A single tryptophan marks the site studied here on a bacterial YgiT-type zinc finger domain-containing protein. It lies on a strand, in a surface that also includes a cysteine-bearing loop and a helix.

Target sequence: MANCPLCGGEKKLGKTIYSVDLRGGVVVVRDVPAQICSQCGEEWIDAQTAQVLEEIVNEAKKRACQVEVLSF

Starting antibody Fv: VH: EVQLVQSGAEVKKPGSSVKVSCKASGGTFSSYGISWVRQAPGQGLEWMGVIYPSNGNTDYAQKFQGRVTITADESTSTAYMELSSLRSEDTAVYYCARATRETRSGALQYWGQGTLVTVSS VL: NFMLTQPHSVSESPGKTVTISCTRSSGSILFSYIQWYQQRPGSAPTTVIYRNFQRPSGVPDRFSGSIDSSSNSASLTISGLKTEDEADYYCQSYDVDVSTYVFGGGTKLTVL

Predicted starting complex, target first:
């Protein structure tokens, strides 16, 4: 229903990979829910999903790994 | 390569309407949304809304809902912004702007030159 | 809905480095893209940073962007300041939940 903010195409539910470089390590989260534009391919993450991602990333910071790959 | 050229300055009375045009050239008109952003004298940038020419859909900032209408004419590659019930605080420079695939994430890469609309009694 | 808050003004001498902050009021800044625009007096804005860190072609590498999760903020850093960098700078993001572009209030950079 909501349009892609770039091209106005239809966004569809899908999954993406989120990664962030934190000083001292990289965290990669697989299977992140996202709205993916069927026309231009741009990926959009809503506030609820972002909140869960923040929790995942914050827990990963405590483990002090150089690289950690997690699932949503 | 992409150029956005806007109509000239306007002076309007309170309670009237203004319609500003934004003609696009040098790219594909229908591929990306065209946003309107205004800037009151000495103030910051304020997003008003967007049209997606490919399907005619629009989104408006809540502040302008009910007063702004954004349209597009694909045959002339021109977008229009009409603001009604003008007040003195609507005095501003009005810009059209659009994103590109290269700056994905909603960055507004191309900007028109701006159109000064002055609302005075 | 969130807001982006910038300092009203900053100043620094030529050749030095300045950092302009952009703080997000709610929701994590890690999961959105921050753009930075430069606006010289009498001109339309131009993009100097997009997608947090990226420079458009023609923007010098002395312009850089960064994100700090602990303060929930983005920053534009300009090193080797030149007098031509004197301008207003705006951060911007997109609010997916309400389909709205959000601009910061703008920062006037003075190069003394």
């Amino acid at each position: 229903m909501a349009n892609c903010p770039l091209c106005g195409g239809e966004k569809k539910l899908g999954k993406t990979i989120y990664s962030v470089d934190l000083r001292g390590g990289v965290v990669v989260v697989r299977d992140v829910p996202a709205q993916i534009c069927s026309q231009c391919g741009e990926e959009w993450i809503d506030a609820q999903t972002a909140q869960v991602l923040e929790e995942i990333v914050n827990e990963a910071k405590k483990r002090a790994c150089q690289v950690e790959v997690l699932s949503f | 390569e992409v150029q956005l050229v806007q109509s000239g300055a306007e002076v309007k009375k309170p309670g009237s309407s203004v319609k500003v045009s934004c003609k696009a050239s040098g790219g594909t008109f229908s591929s990306y949304g065209i946003s309107w952003v205004r800037q009151a004298p000495g103030q910051g940038l304020e997003w008003m809304g967007v049209i997606y020419p490919s399907n005619g859909n629009t989104d408006y900032a809540q502040k302008f809902q009910g007063r702004v209408t954004i349209t597009a004419d694909e045959s002339t590659s021109t977008a229009y912004m009409e603001l009604s019930s003008l007040r003195s605080e609507d005095t501003a420079v009005y810009y059209c702007a659009r994103a590109t695939r290269e700056t994905r994430s909603g960055a507004l890469q191309y900007w028109g030159q701006g159109t000064l609309v002055t609302v005075s009694s | 809905n969130f807001m982006l808050t910038q300092p009203h003004s900053v100043s620094e001498s030529p050749g030095k480095t300045v950092t302009i902050s952009c703080t997000r009021s709610s929701g994590s800044i890690l999961f959105s893209y921050i753009q930075w625009y430069q606006q010289r007096p009498g001109s339309a804005p131009t993009t100097v940073i997009y997608r947090n860190f990226q420079r458009p072609s023609g923007v010098p590498d002395r312009f850089s962007g960064s994100i700090d999760s602990s303060s929930n903020s983005a920053s534009l850093t300009i090193s080797g300041l030149k007098t031509e960098d004197e301008a207003d700078y705006y951060c911007q993001s997109y609010d997916v939940d309400v389909s709205t572009y959000v601009f910061g209030g703008g920062t006037k950079l003075t190069v003394l």

Residues are numbered sequentially along each chain, not by an antibody convention, and binder residues are labelled heavy or light. All structures and binding outcomes were predicted, and none was measured. Each mutant was made from, and compared with, the best design so far, called the working design. Initially this was the starting Fv, which could not be placed on the target with confidence.

## Light V96→Y

The light V96→Y mutant lost predicted affinity and was dropped. It put a large aromatic ring in place of a small branched side chain in CDR-L3. Neither version had a reliable pose, so contacts could not explain the loss.

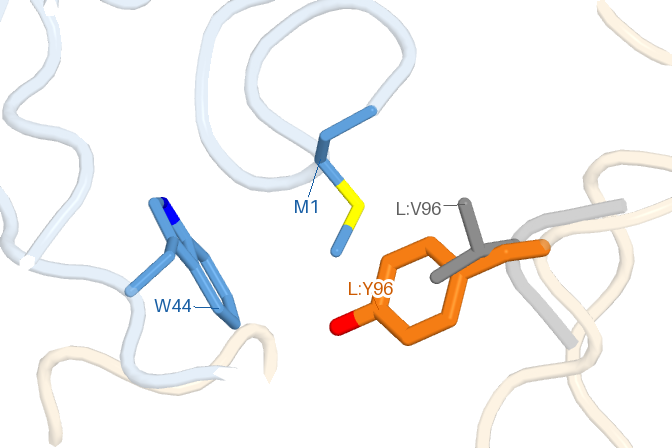
Light V96→Y near target M1 and W44, with the earlier binder laid onto the new pose, the old side chain gray, the new one orange and target residues blue. Each close-up shows one of several predicted models, with close polar atoms joined by dashes; the text counts only contacts that most of the models share.

## Light Y94→F

The modelled interaction between the target and the light Y94→F mutant was essentially unaffected. This CDR-L3 mutation removed a hydroxyl and kept the ring. Placement remained uncertain, leaving no contacts to compare, and the tyrosine was retained.

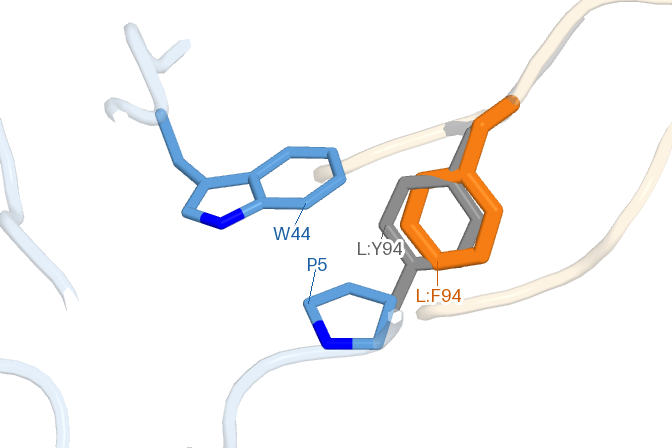
Light Y94→F with target P5 and W44.

## Light D97→R

Light D97→R was predicted to leave the binder holding the target less tightly. It reversed a charge in CDR-L3 and lengthened the side chain. Without a dependable pose for either version, the cause stayed unresolved, and the aspartate was kept.

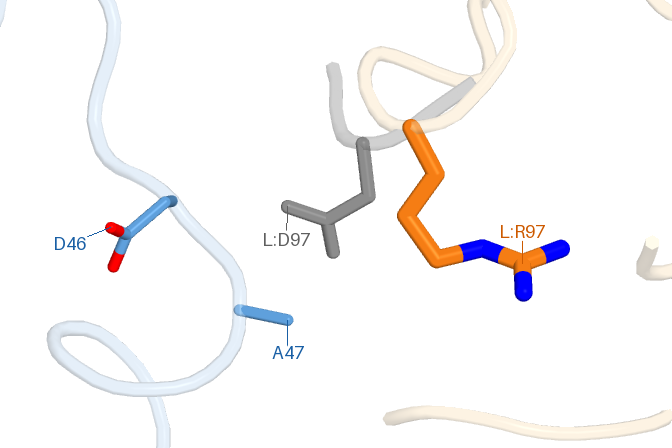
Light D97→R with target D46 and A47.

## Heavy G106→P

The heavy G106→P mutant was expected to bind the target more tightly than the working design. The complex now had a confident pose, with the CDR-H3 proline resting against target P5 and W44. Proline restricts the backbone and offers a nonpolar surface that glycine lacks, and either property may have helped beside these two rings. The mutation was carried forward.

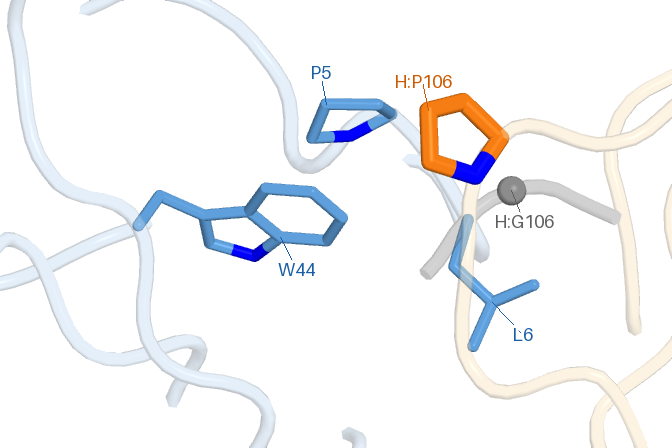
Heavy G106→P with target P5, L6 and W44.

## Heavy N55→D

For the heavy N55→D mutant, predicted binding deteriorated sharply. The CDR-H2 asparagine had formed a hydrogen bond to the backbone of target G8, whereas the mutant could not be placed reliably. Aspartate has a similar shape but is charged and lacks the amide donor, which this bond plausibly required. Asparagine stayed.

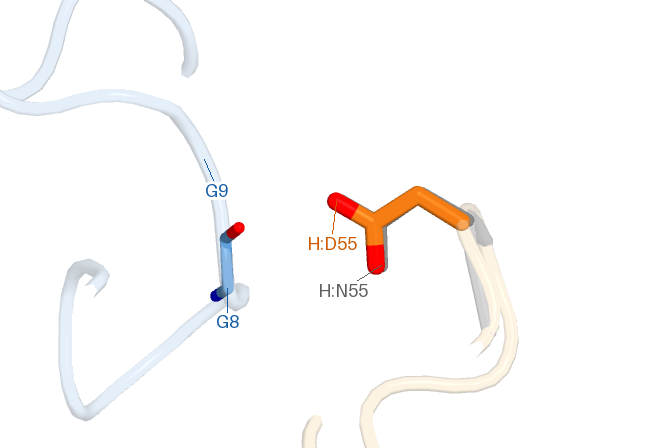
Heavy N55→D with target G8 and G9.

## Heavy Y32→F

The computed effect of heavy Y32→F on binding, judged against the working design, was neutral. The CDR-H1 tyrosine lay against target L6, and phenylalanine touched both L6 and C7. The ring therefore seemed sufficient for this nonpolar contact, but the mutation was not adopted.

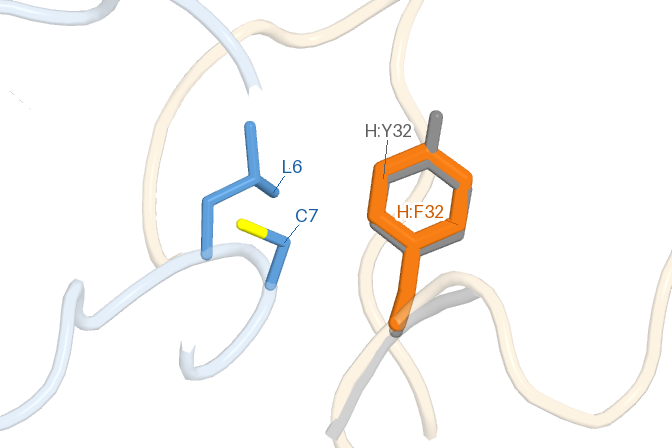
Heavy Y32→F with target L6 and C7.

## Heavy Y52→L

The heavy Y52→L mutant lost a great deal of predicted affinity and was discarded. The CDR-H2 tyrosine had covered target N3, P5, C7 and G8, and with leucine the pose became uncertain. A broad, flat ring probably fitted this loop in a way that a smaller, branched side chain could not.

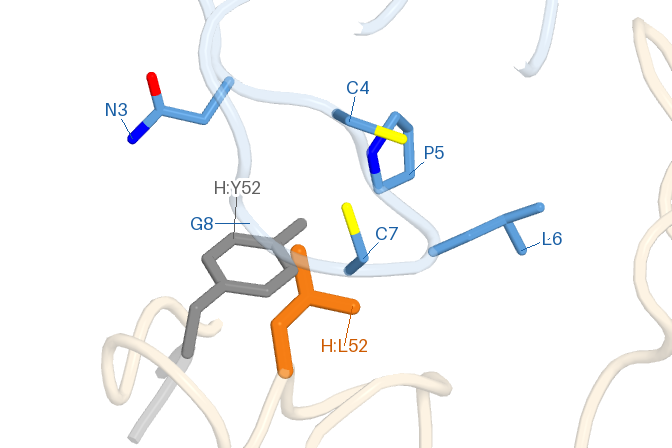
Heavy Y52→L with the target loop from N3 to G8.

## Heavy R101→M

The predicted interaction between the target and the heavy R101→M mutant was largely unaffected. The CDR-H3 arginine had hydrogen-bonded to the backbone of target C40. Methionine instead packed against target L6 and C40, while light R51 gained a salt bridge with target E42. These gains may have offset the lost bond. The working design kept arginine.

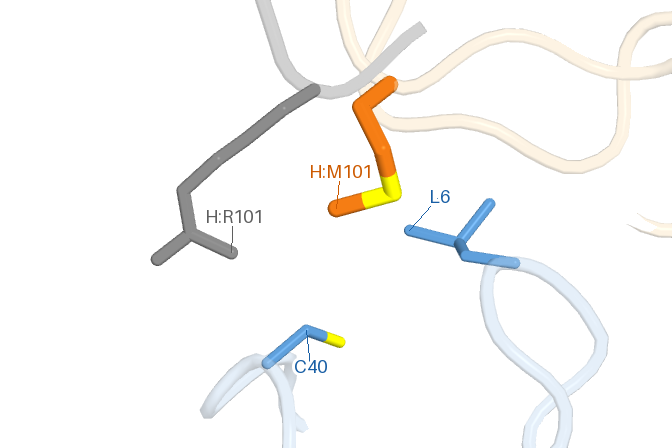
Heavy R101→M with target L6 and C40.

## Light F53→N

Light F53→N was predicted to leave the binder holding the target more tightly, and it entered the working design. Neither residue at this CDR-L2 position touched the target consistently, so contacts did not explain the gain. Exchanging a hydrophobic ring for a small polar amide may have acted indirectly.

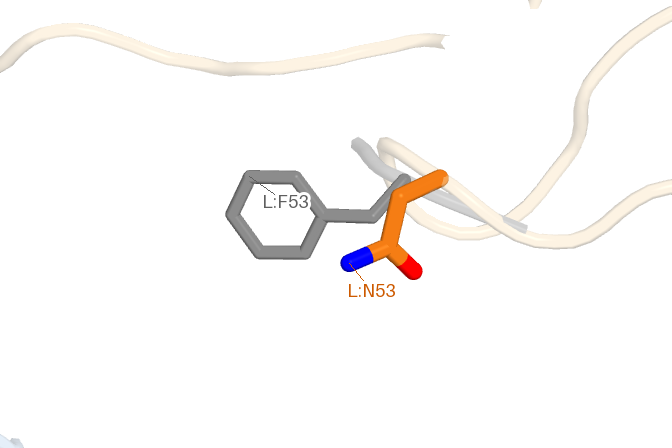
Light F53→N, with no target residue near enough to draw.

## Heavy S31→M

The heavy S31→M mutant was expected to bind less tightly than the working design and was set aside. The CDR-H1 serine only grazed target L6 and C7, and methionine did no more. The longer, nonpolar side chain thus added no packing, although the contacts did not reveal why it cost anything.

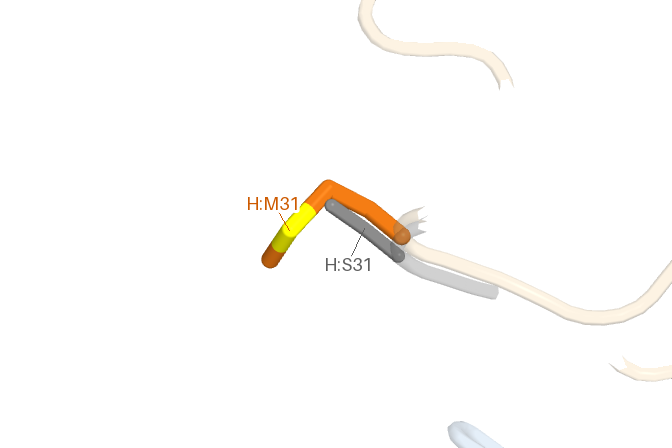
Heavy S31→M, with no target residue close enough to be shown.

## Heavy S31→L

For the heavy S31→L mutant, modelled binding deteriorated severely. Where serine had brushed target L6 and C7, leucine left no trustworthy pose. Together with the methionine result, this suggested that the position suited a small polar residue better than a bulky hydrophobic one. Serine remained.

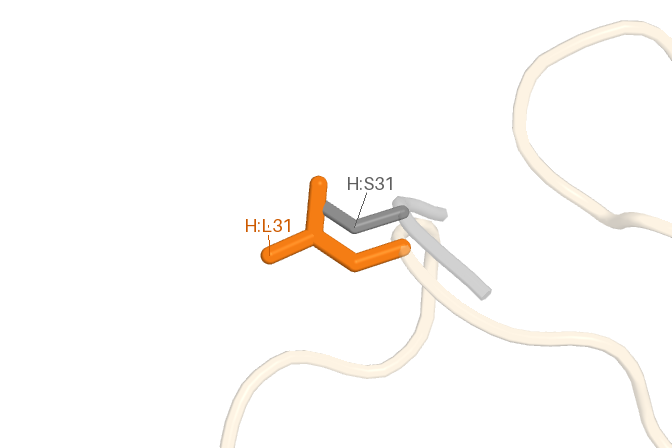
Heavy S31→L, with no target residue within drawing range.

## Light F31→V

The effect of light F31→V on computed binding, judged against the working design, was a reduction. The CDR-L1 phenylalanine had reached target Y18, A50, L53 and E54, whereas valine met D46 and A47 instead. Heavy N57 also stopped packing against target N3. Light D97 was no longer near the like charge of target D46, but any relief apparently failed to repay the lost packing. Valine was not adopted.

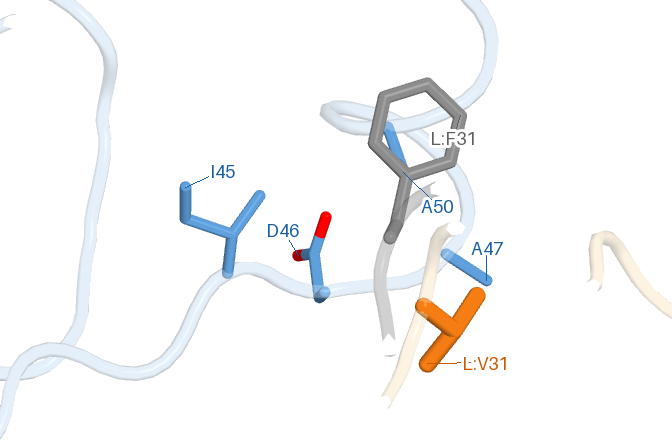
Light F31→V with target I45, D46, A47 and A50, the earlier binder laid onto the new pose.

## Light D97→L

The light D97→L mutant lost much of its predicted affinity. Aspartate had sat close to target D46, a seemingly repulsive pairing, yet with leucine the binder could not be positioned confidently. Since arginine had also fared worse, the short acidic side chain may have supported the shape of CDR-L3. It was retained.

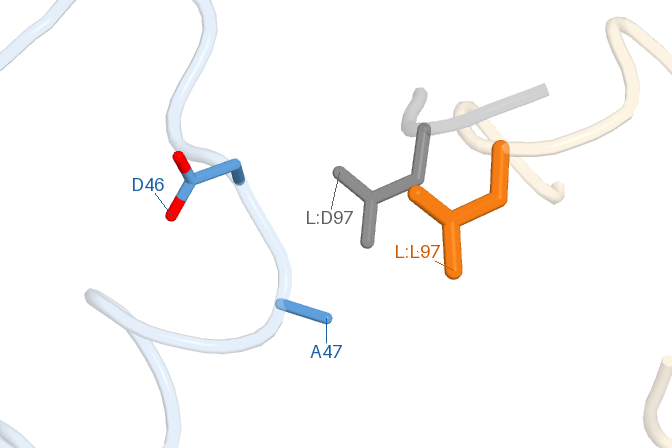
Light D97→L with target D46 and A47.

## Light F31→Q

The modelled interaction between the target and the light F31→Q mutant benefited greatly, and the mutation was carried forward. Glutamine gave up the ring's contacts with target Y18, L53 and E54, hydrogen-bonded to the backbone of I45, and lay against D46, A47 and A50. Light L30 gained a backbone hydrogen bond to target Y18 and contact with V57, light I67 met target V20, and light D97 no longer sat near target D46.

Valine had also reached target D46 and A47 and eased the charge pairing, without benefit. The new hydrogen bonds and wider light-chain packing were therefore the likelier explanation.

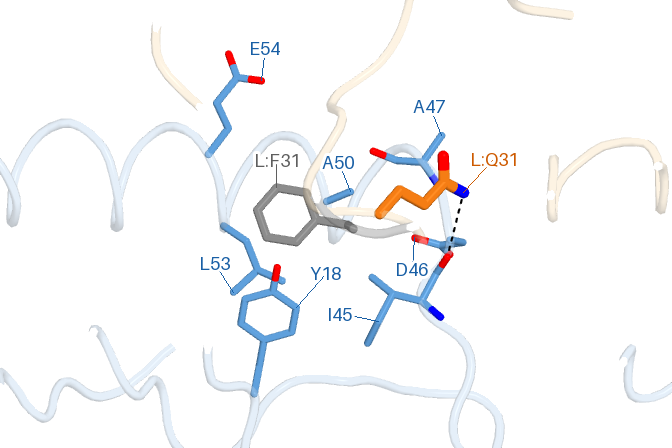
Light F31→Q with target Y18, I45, D46, A47, A50, L53 and E54.

## Heavy N57→R

Heavy N57→R was predicted to leave the binder holding the target about as tightly. In CDR-H2, arginine preserved the hydrogen bond and packing with target N3, adding a bond to the G8 backbone and a salt bridge with E10. Heavy Y52 also gained contact with target L6. The cost of ordering and desolvating a long charged side chain may have cancelled these additions. Asparagine was kept.

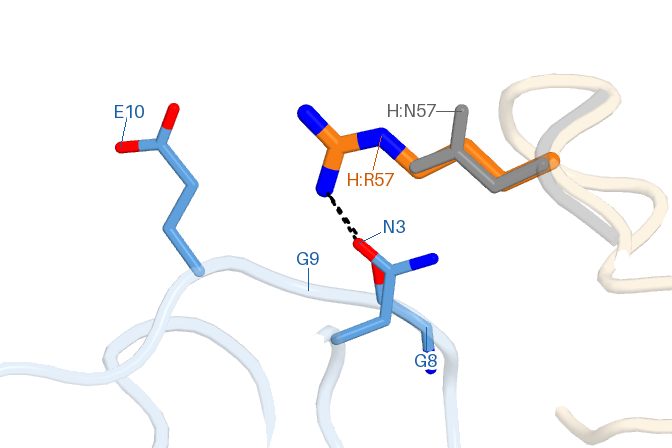
Heavy N57→R with target N3, G8, G9 and E10.

## Light Q31→H

The light Q31→H mutant was expected to bind far less tightly than the working design. Glutamine had bonded to the target I45 backbone while fitting against D46, A47 and A50, but histidine gave no reliable pose. Although histidine can form hydrogen bonds, its rigid ring probably could not match the reach and geometry of the amide. Glutamine stayed.

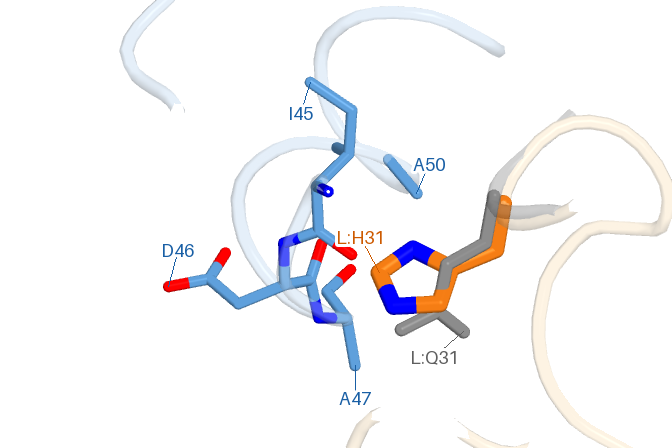
Light Q31→H with target I45, D46, A47 and A50, the mutant laid onto the earlier design's pose.

## Heavy P106→V

For the heavy P106→V mutant, predicted binding persisted almost unchanged. Proline in the working design rested on target W44, whereas valine touched P5. Packing was lost between heavy N57 and target N3, and between heavy R104 and target E42. The tolerance suggested that a compact nonpolar residue, less flexible than glycine, sufficed here. Proline was retained.

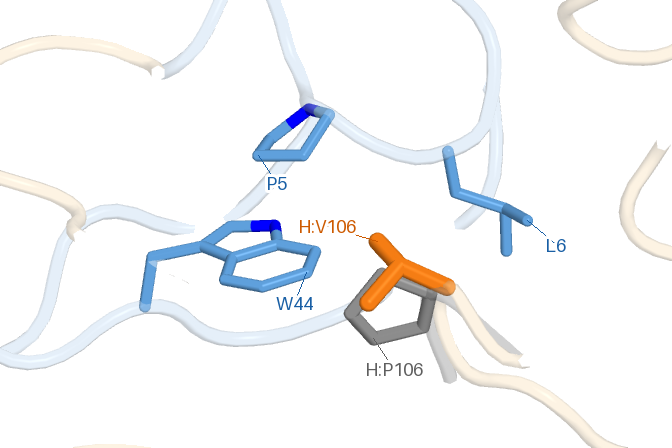
Heavy P106→V with target P5, L6 and W44.

## Heavy G33→A

The effect of heavy G33→A on predicted binding was neutral, and glycine was kept. The hydrogen bond between this CDR-H1 position and target L6 joined the two backbones and survived the added methyl group. Heavy S54 gained a bond to the target C7 backbone while heavy D59 lost one to target N3, possibly an even exchange.

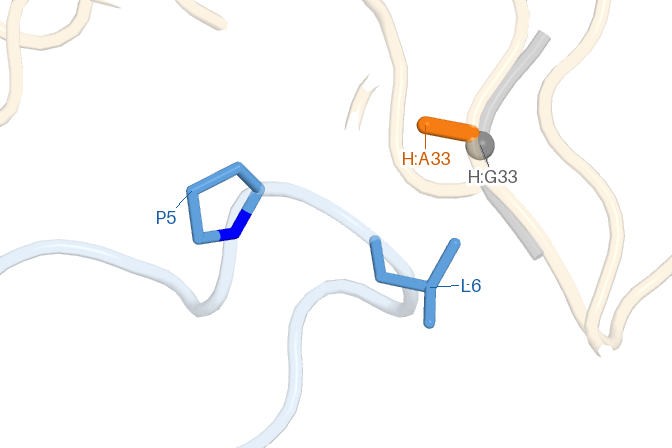
Heavy G33→A with target P5 and L6.

## Final design and target preferences

The best design combined heavy G106→P, light F53→N and light F31→Q. It was predicted to bind far better than the starting Fv, with a confidently modelled interface.

Final sequence: VH: EVQLVQSGAEVKKPGSSVKVSCKASGGTFSSYGISWVRQAPGQGLEWMGVIYPSNGNTDYAQKFQGRVTITADESTSTAYMELSSLRSEDTAVYYCARATRETRSPALQYWGQGTLVTVSS VL: NFMLTQPHSVSESPGKTVTISCTRSSGSILQSYIQWYQQRPGSAPTTVIYRNNQRPSGVPDRFSGSIDSSSNSASLTISGLKTEDEADYYCQSYDVDVSTYVFGGGTKLTVL

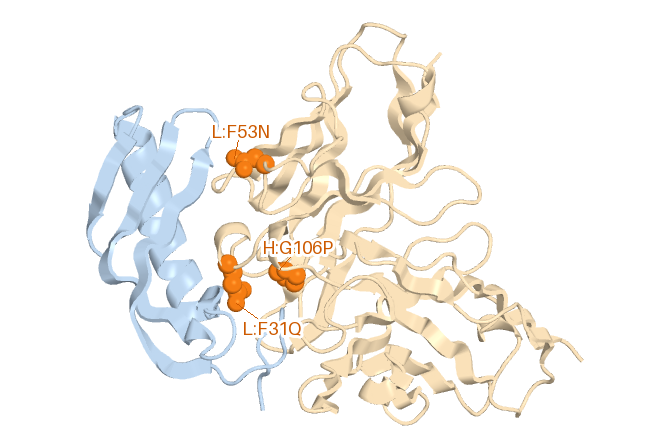
The whole final complex, with the target pale blue, the binder pale orange and the side chains that differ from the start as orange spheres.

Along the target loop from N3 to G8, the predictions favored a broad aromatic ring at heavy 52, a neutral amide at heavy 55, and either tyrosine or phenylalanine at heavy 32. The heavy G33 backbone bonded to target L6, and heavy N57 and D59 to target N3. Beside target P5 and W44, a compact nonpolar residue suited heavy 106, while light Y94 lay against target P5 and heavy R104 formed a salt bridge with target E42.

Near the helix, the predictions favored glutamine at light 31, reaching the target I45 backbone. Light S28 and L30 engaged the helix, and the light framework contributed I67 against target V20, S69 bonded to target N58, and D68 and S70 paired with target K61, although these supporting positions were never varied. Asparagine was preferred to phenylalanine at light 53 despite making no steady contact.

The predictions disfavored bulky hydrophobic residues at heavy 31, leucine at heavy 52, aspartate at heavy 55, valine or histidine at light 31, tyrosine at light 96, and arginine or leucine at light 97. Overall, they favored rings and compact side chains on the target's nonpolar patches, with amides placed to meet its backbone.